Q: The target is an archaeal DUF192 domain-containing protein: MLNFIRKRLKYSSGIVEIGDIKLKAIIADSFIKKAIGLMYRDEISEDECMLFTFSHPSMLGIWMKGMKFPIDILWLDSSKRIVTLMESLPPCRSVFCKTYYPERESMYVVELRSGFIKKNTVTKLTKIKIEEPKKRR

The starting nanobody, numbered sequentially, is: QVQLQESGGGLVQPGGSLRLSCAASGSDISRYAVGWYRQAPGKQREPVAISLLFGITEYAEPVKGRFTISRDNAQNKVYLQMNSLKPEDTAVYYCWLWDYVYGGESWGQGTQVTVSS

The predicted pose of the binder on its target:
């Protein structure tokens, strides 16, 4: 059931710029997409990220349940400023998994290939731009 | 905010059974992972059982085959059927939800289970 659902999901694509680096963003903007996250993948490339978008600020918890590889995470506020960044969060295959929280309310989460933050010297002052596709509904 | 209230705890003899219930209010549990933790005196809170989306359930090794988690999304309730209870199952049992949409945990106040010979 889970594999079937994952393969039928259609993700919008966008662009996330982190400093001077442009990444193709796979957008998780629905309940099912957020619940699945990156669980169906064996890896994520250096030129991709997953972008989680929300309708209002909240203390957005993230867990590594069912992941197959480590990731770097950025939490962004409504003005797309970096609130919290964490490097190399390990996959969790245990019954229960730690929940990671930002330092304050956030409205976006960017999940990146592990090592991205260190390689590109990403800090809380790094500028982020997000270009989402327009919706026609 | 979702709020959680456990019930069904009590005193039971070894080998007996109990069914714990957790009533949720303030949100629809169909969008949550749901589960049970327990905390024995002097020990850290530990996981017992979890029900993920899409019918996936997982159990801590000491309870496999004896405990069954279930949920009733229509009634907004979570259950833990505990069979073949042992003295080492004595603990406060906590209902737990994990919000898939916004991330984060919600906890109940706990219900005491005592298994005494």
């Amino acid at each position: 059931m889970l594999n079937f659902i994952r393969k039928r999901l259609k993700y919008s694509s966008g662009i996330v710029e982190i400093g001077d680096i442009k990444l193709k963003a796979i957008i998780a903007d629905s309940f099912i997409k957020k619940a699945i996250g990156l669980m169906y993948r064996d890896e994520i490339s250096e030129d991709e990220c997953m972008l989680f978008t929300f309708s209002h600020p909240s203390m957005l918890g993230i867990w590594m349940k069912g992941m197959k590889f480590p990731i770097d995470i950025l939490w962004l506020d409504s003005s797309k400023r970096i609130v919290t960044l964490m490097e190399s969060l390990p996959p969790c295959r245990s019954v229960f998994c730690k929940t990671y929280y930002p330092e304050r309310e956030s409205m976006y989460v960017v999940e990146l290939r592990s090592g991205f933050i260190k390689k590109n010297t990403v800090t809380k002052l790094t500028k982020i731009k997000i270009e989402e596709p327009k919706k026609r509904r | 905010q979702v709020q959680l209230q456990e019930s069904g705890g009590g005193l039971v003899q070894p080998g007996g059974s109990l069914r714990l219930s957790c009533a949720a209010s303030g949100s629809d549990i169909s969008r949550y992972a749901v589960g049970w933790y327990r905390q024995a005196p002097g020990k850290q809170r530990e996981p017992v059982a979890i029900s993920l989306l899409f019918g996936i359930t997982e159990y801590a090794e000491p309870v496999k085959g004896r405990f069954t988690i279930s949920r009733d999304n229509a009634q907004n309730k979570v259950y833990l059927q505990m069979n073949s209870l042992k003295p080492e199952d004595t603990a406060v049992y906590y209902c737990w939800l994990w919000d898939y949409v916004y991330g984060g945990e919600s906890w109940g106040q706990g219900t005491q289970v005592t298994v005494s010979s």

A: All structures and binding effects here are a model's predictions, not measurements.

Q: The first trial makes R31K and G104T. Binder Arg31 in CDR1 rests on target Phe31, while Gly104 in CDR3 grazes target Gly61, Thr99 and Tyr101. What is the consequence for engagement?

A: It is predicted to weaken. The model cannot place this variant confidently, so the cause is unclear, though threonine may crowd a spot that suits glycine.

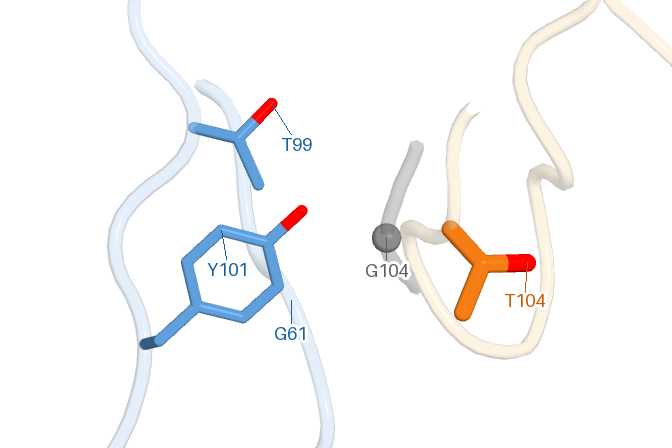
G104T beside target Gly61, Thr99 and Tyr101, with the old side chain gray, the new one orange and target residues blue. These views use one predicted model apiece and draw its polar contacts as dashes; the text goes by what most predictions agree on, which may be fewer bonds.

Q: In CDR2, Leu52 lies against target Lys65 and Leu53 against target Phe31. Would L52A with L53N strengthen the grip?

A: No, the predicted grip is far weaker. No reliable pose emerges, but giving up two neighboring leucines plausibly removes useful nonpolar surface.

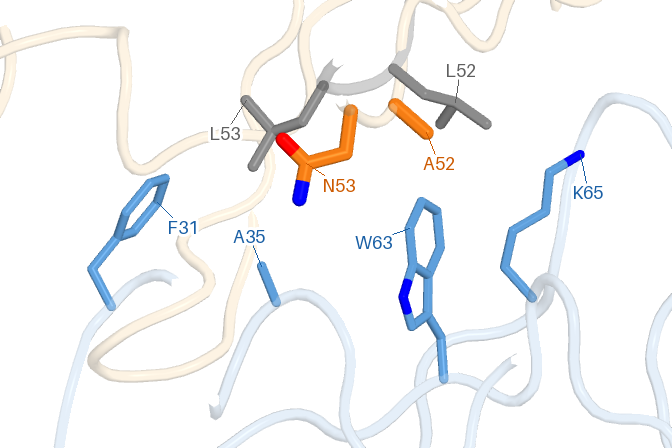
L52A and L53N with target Phe31, Ala35, Trp63 and Lys65.

Q: Consider I50F and Y102Q. Ile50 in CDR2 touches target Val95. Tyr102 in CDR3 contacts target Phe54, His56 and Leu60, and hydrogen-bonds to Ser55, His56 and the Gly61 backbone. Does binding rise, fall or hold?

A: It is predicted to fall sharply. The pose is too uncertain to distinguish crowding at position 50 from lost packing at 102.

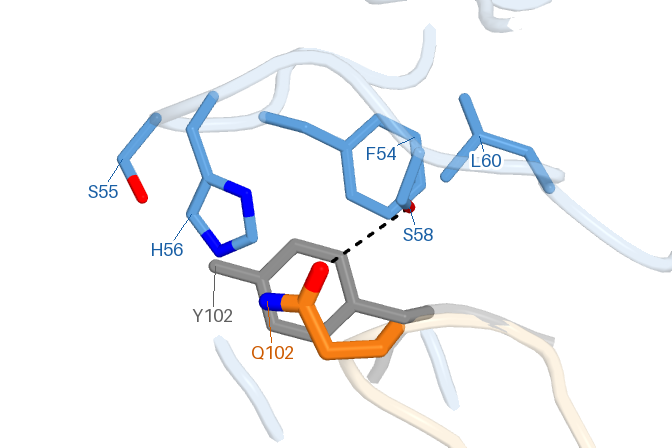
Y102Q with target Phe54, Ser55, His56, Ser58 and Leu60.

Q: How do Y32N and W98R change binding? Tyr32 in CDR1 has no stable contact, while Trp98 in CDR3 lies on target Trp63 and hydrogen-bonds to Thr99.

A: They greatly boost predicted binding, and this design becomes the current lead. Arg98 keeps both contacts and adds a hydrogen bond to the target's Gly61 backbone. Binder Val101 also gains target Lys34 and Phe54. Arginine's long stem and hydrogen-bonding tip may suit this spot, though Asn32 could contribute without touching the target.

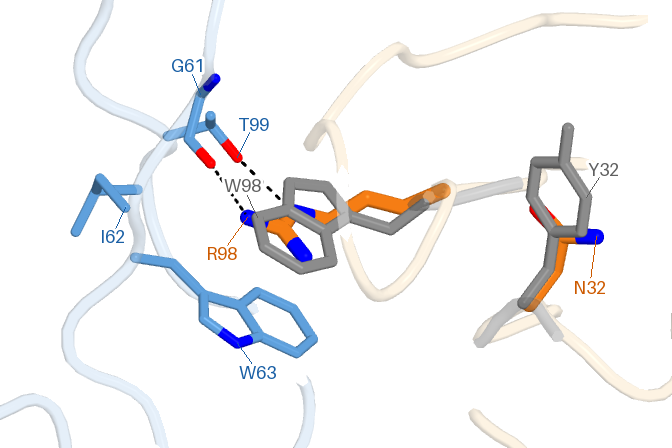
W98R and Y32N with target Gly61, Ile62, Trp63 and Thr99.

Q: Do F54V and Y59H, both in CDR2, help or hurt? Binder Phe54 nestles against target Leu2, Ile5 and Ile32, and Tyr59 just brushes Val95.

A: They hurt badly in the prediction. His59 remains peripheral, Val54 makes no lasting contact, and CDR3 loses packing on target Phe31 and Lys34. Valine is probably too short to reach the hydrophobic patch.

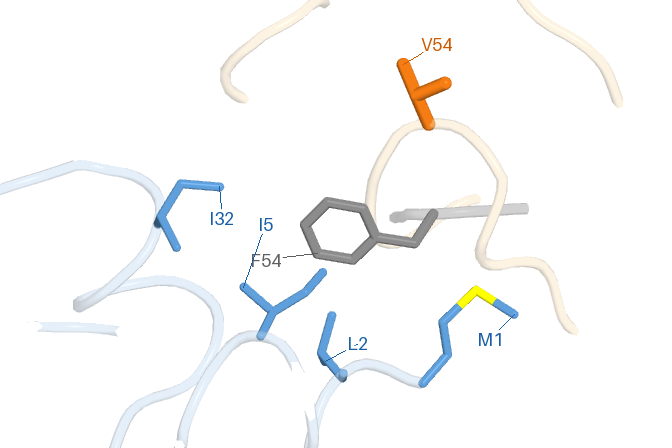
F54V with target Met1, Leu2, Ile5 and Ile32.

Q: Should I expect a boost from Y59W and V101M? Tyr59 skims target Val95, and Val101 in CDR3 sits against target Phe31, Lys34 and Phe54.

A: No, expect a decline. Trp59 gains nothing, and Met101 trades target Phe54 for Ser30. New backbone hydrogen bonds form, but packing is lost on target Phe54 from Tyr102 and on target Phe96. The longer methionine may displace the loop.

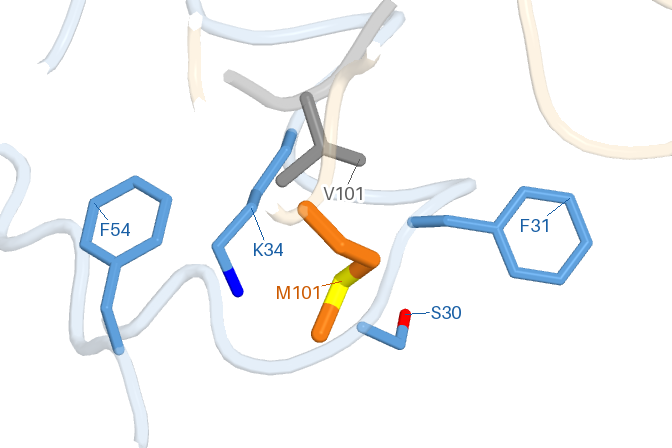
V101M with target Ser30, Phe31, Lys34 and Phe54.

Q: The next trial pairs R98Y with Y102F. Arg98 engages target Gly61, Trp63 and Thr99, while Tyr102 meets target Phe54, Leu60 and the Gly61 backbone. What happens to engagement?

A: It is predicted to be much weaker. Tyr98 still bonds to Gly61 but loses Trp63 and Thr99. Phe102 swaps its contacts for a backbone hydrogen bond to target Ser58. The Gly61 bond alone seems insufficient, although either substitution could be responsible.

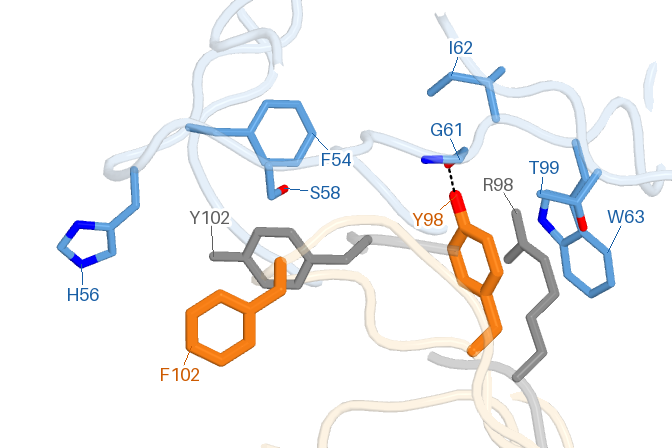
Y102F and R98Y with target Phe54, His56, Ser58, Gly61, Trp63 and Thr99.

Q: Val101 and Tyr102 share target Phe54 and between them cover Phe31, Lys34 and Leu60. Would V101A with Y102L tighten the hold?

A: No, predicted binding stays about level, and the current lead stands. Ala101 only grazes its neighbors, and Leu102's backbone bonds to target Ser58. New contacts may compensate: binder Tyr100, Gly103 and Glu105 reach target Lys34, Gly61 and Thr99, respectively.

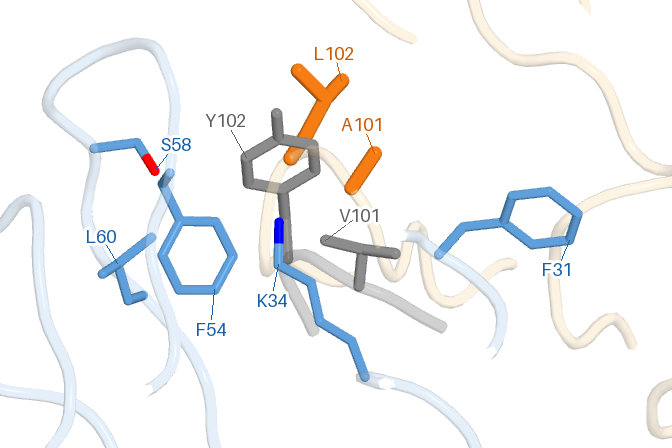
Y102L and V101A with target Phe31, Lys34, Phe54, Ser58 and Leu60.

Q: Consider L52V and Y102G, where Leu52 leans on target Lys65 and Tyr102 on target Phe54 and Leu60. Do they raise, lower or preserve binding?

A: They lower it steeply in the model. Val52 hardly reaches Lys65, and Gly102 retains only the backbone bond to target Gly61. Losing packing at both sites is the likely cost.

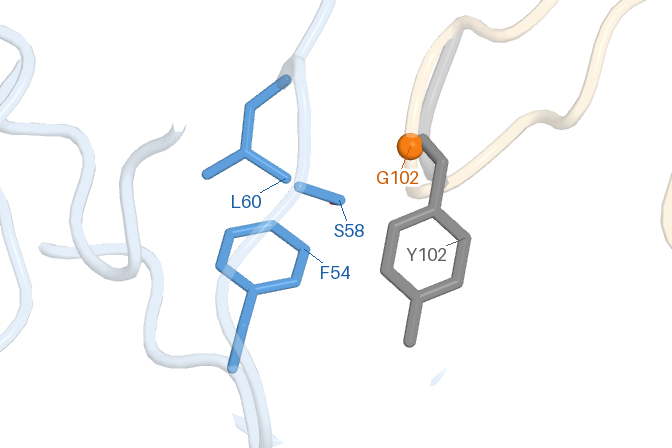
Y102G with target Phe54, Ser58 and Leu60.

Q: Binder Phe54 covers target Leu2, Ile5 and Ile32, and Tyr102 contacts target Phe54, Leu60 and Gly61. How does combining F54V and Y102F change binding?

A: It severely erodes predicted binding. Val54 again loses the patch, while Phe102 shifts to target His56 and Ser58. Both large drops with Val54 suggest that size matters there, though neither isolates it.

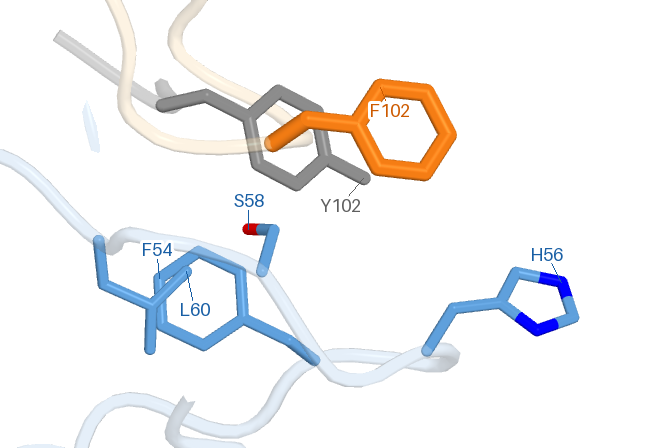
Y102F with target Phe54, His56, Ser58 and Leu60.

Q: Do F54L and R98W help or hurt? Binder Phe54 occupies that same patch, and Arg98 holds target Gly61, Trp63 and Thr99.

A: The model says they hurt considerably. Leu54 keeps Ile5 and Ile32 but misses Leu2, and Trp98 merely rests on Gly61. Undoing arginine's hydrogen bonds probably contributes, alongside the thinner coverage of the patch.

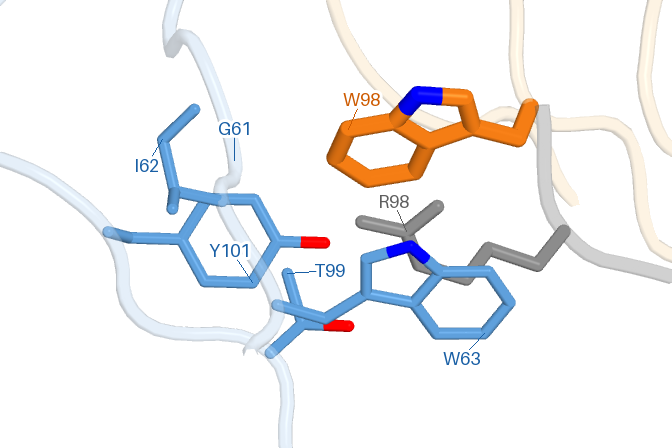
R98W with target Gly61, Ile62, Trp63, Thr99 and Tyr101.

Q: Ile56 in CDR2 touches target Leu2, and Asp99 in CDR3 has no consistent partner. Should I expect a boost from I56E and D99N?

A: Yes, a boost is predicted, making this the current lead. Glu56 hydrogen-bonds to target Tyr40, whose hydroxyl is a natural partner for a carboxylate. That may outweigh some lost packing on target Phe96. Asn99 still makes no steady contact, so its share is unknown.

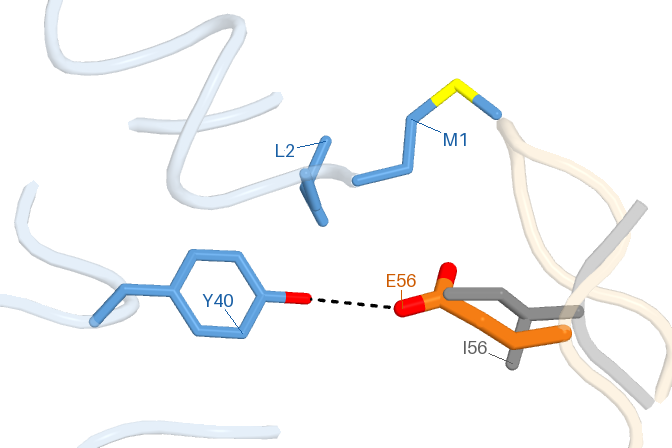
I56E with target Met1, Leu2 and Tyr40.

Q: What do R31E and Y100F do to engagement? Arg31 touches target Phe31, and Tyr100 in CDR3 lies on target Phe31 and Ala35.

A: They are predicted to strengthen it, and both join the current lead. Each keeps its contacts, while Val101 gains target Ala35 and Leu53 leaves target Phe31. Dropping the hydroxyl may suit this nonpolar surface, and glutamate may complement a positively charged target, but the contacts settle neither idea.

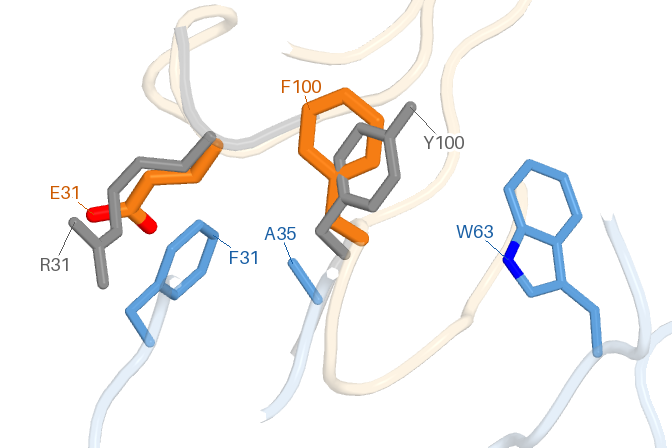
Y100F and R31E with target Phe31, Ala35 and Trp63.

Q: Glu56 now touches target Leu2 and bonds to Tyr40, while Arg98 lies on target Trp63 and bonds to Gly61 and Thr99. Would E56D with R98K strengthen the grip?

A: No, the modelled grip weakens greatly. Asp56 loses Tyr40 and scarcely meets Leu2. Lys98 rests on Trp63 and Thr99 but forms neither hydrogen bond. Both charges are preserved, so reach and bonding geometry appear to matter.

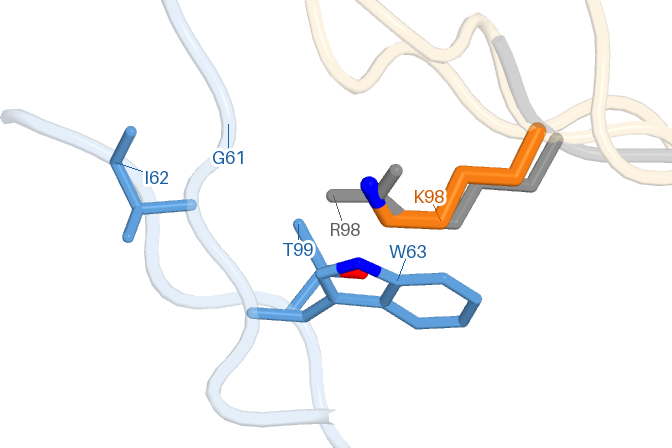
R98K with target Gly61, Ile62, Trp63 and Thr99.

Q: Consider F100Y and Y102I. Phe100 covers target Phe31 and Ala35, and Tyr102 covers target Phe54 and Leu60. Which way does binding move?

A: Predicted binding falls. Tyr100 adds target Trp63, but Ile102 loses Phe54, and Arg98 loses its bond to target Gly61. The loop may simply sit less well, since an earlier variant also lacked a ring at 102 and held level.

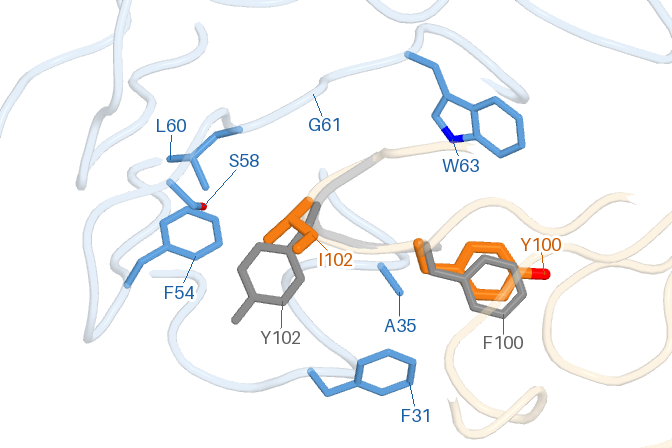
Y102I and F100Y with target Phe31, Ala35, Phe54, Leu60, Gly61 and Trp63.

Q: Glu31 touches target Phe31, and Glu56 engages target Leu2 and Tyr40. How do E31V and E56S change binding?

A: They erode predicted binding. Val31 keeps Phe31, but Ser56 has no stable contact. Serine is probably too short to reach Tyr40, and removing two negative charges may also count.

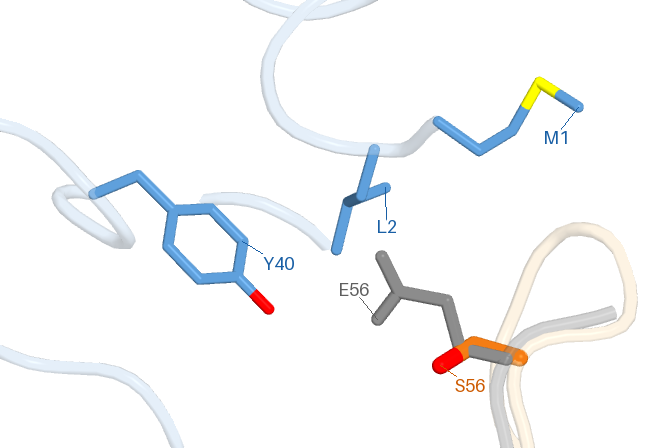
E56S with target Met1, Leu2 and Tyr40.

Q: Which design comes out best?

A: The one carrying R31E, Y32N, I56E, W98R, D99N and Y100F. It is predicted to bind far better than the start, with a confidently modelled interface: QVQLQESGGGLVQPGGSLRLSCAASGSDISENAVGWYRQAPGKQREPVAISLLFGETEYAEPVKGRFTISRDNAQNKVYLQMNSLKPEDTAVYYCWLRNFVYGGESWGQGTQVTVSS

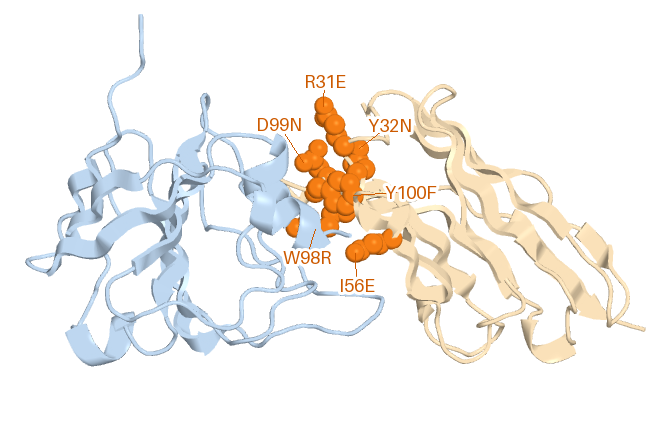
The final complex, with the target pale blue, the binder pale orange and side chains that differ from the start as orange spheres.

Q: What does this target want from a binder?

A: Every trial paired substitutions, so individual preferences are inferences. In CDR3, the predictions favor arginine at 98, lying on target Trp63 and bonding to Gly61 and Thr99. They favor phenylalanine at 100 and a compact side chain at 101 against the target's Phe31 helix. Tyrosine at 102 covers target Phe54 and Leu60, although leucine is tolerated alongside Ala101.

In CDR2, they favor a large hydrophobic ring at 54 for target Leu2, Ile5 and Ile32, leucines at 52 and 53, and glutamate at 56 to reach target Tyr40. Binder Glu58's salt bridge to target Lys65, and framework Tyr37 and Pro47 against target Phe96, persist but are untested.

The predictions discourage shortening binder residues 52, 54 or 56, lengthening 101, and replacing Arg98 with an aromatic residue or even lysine.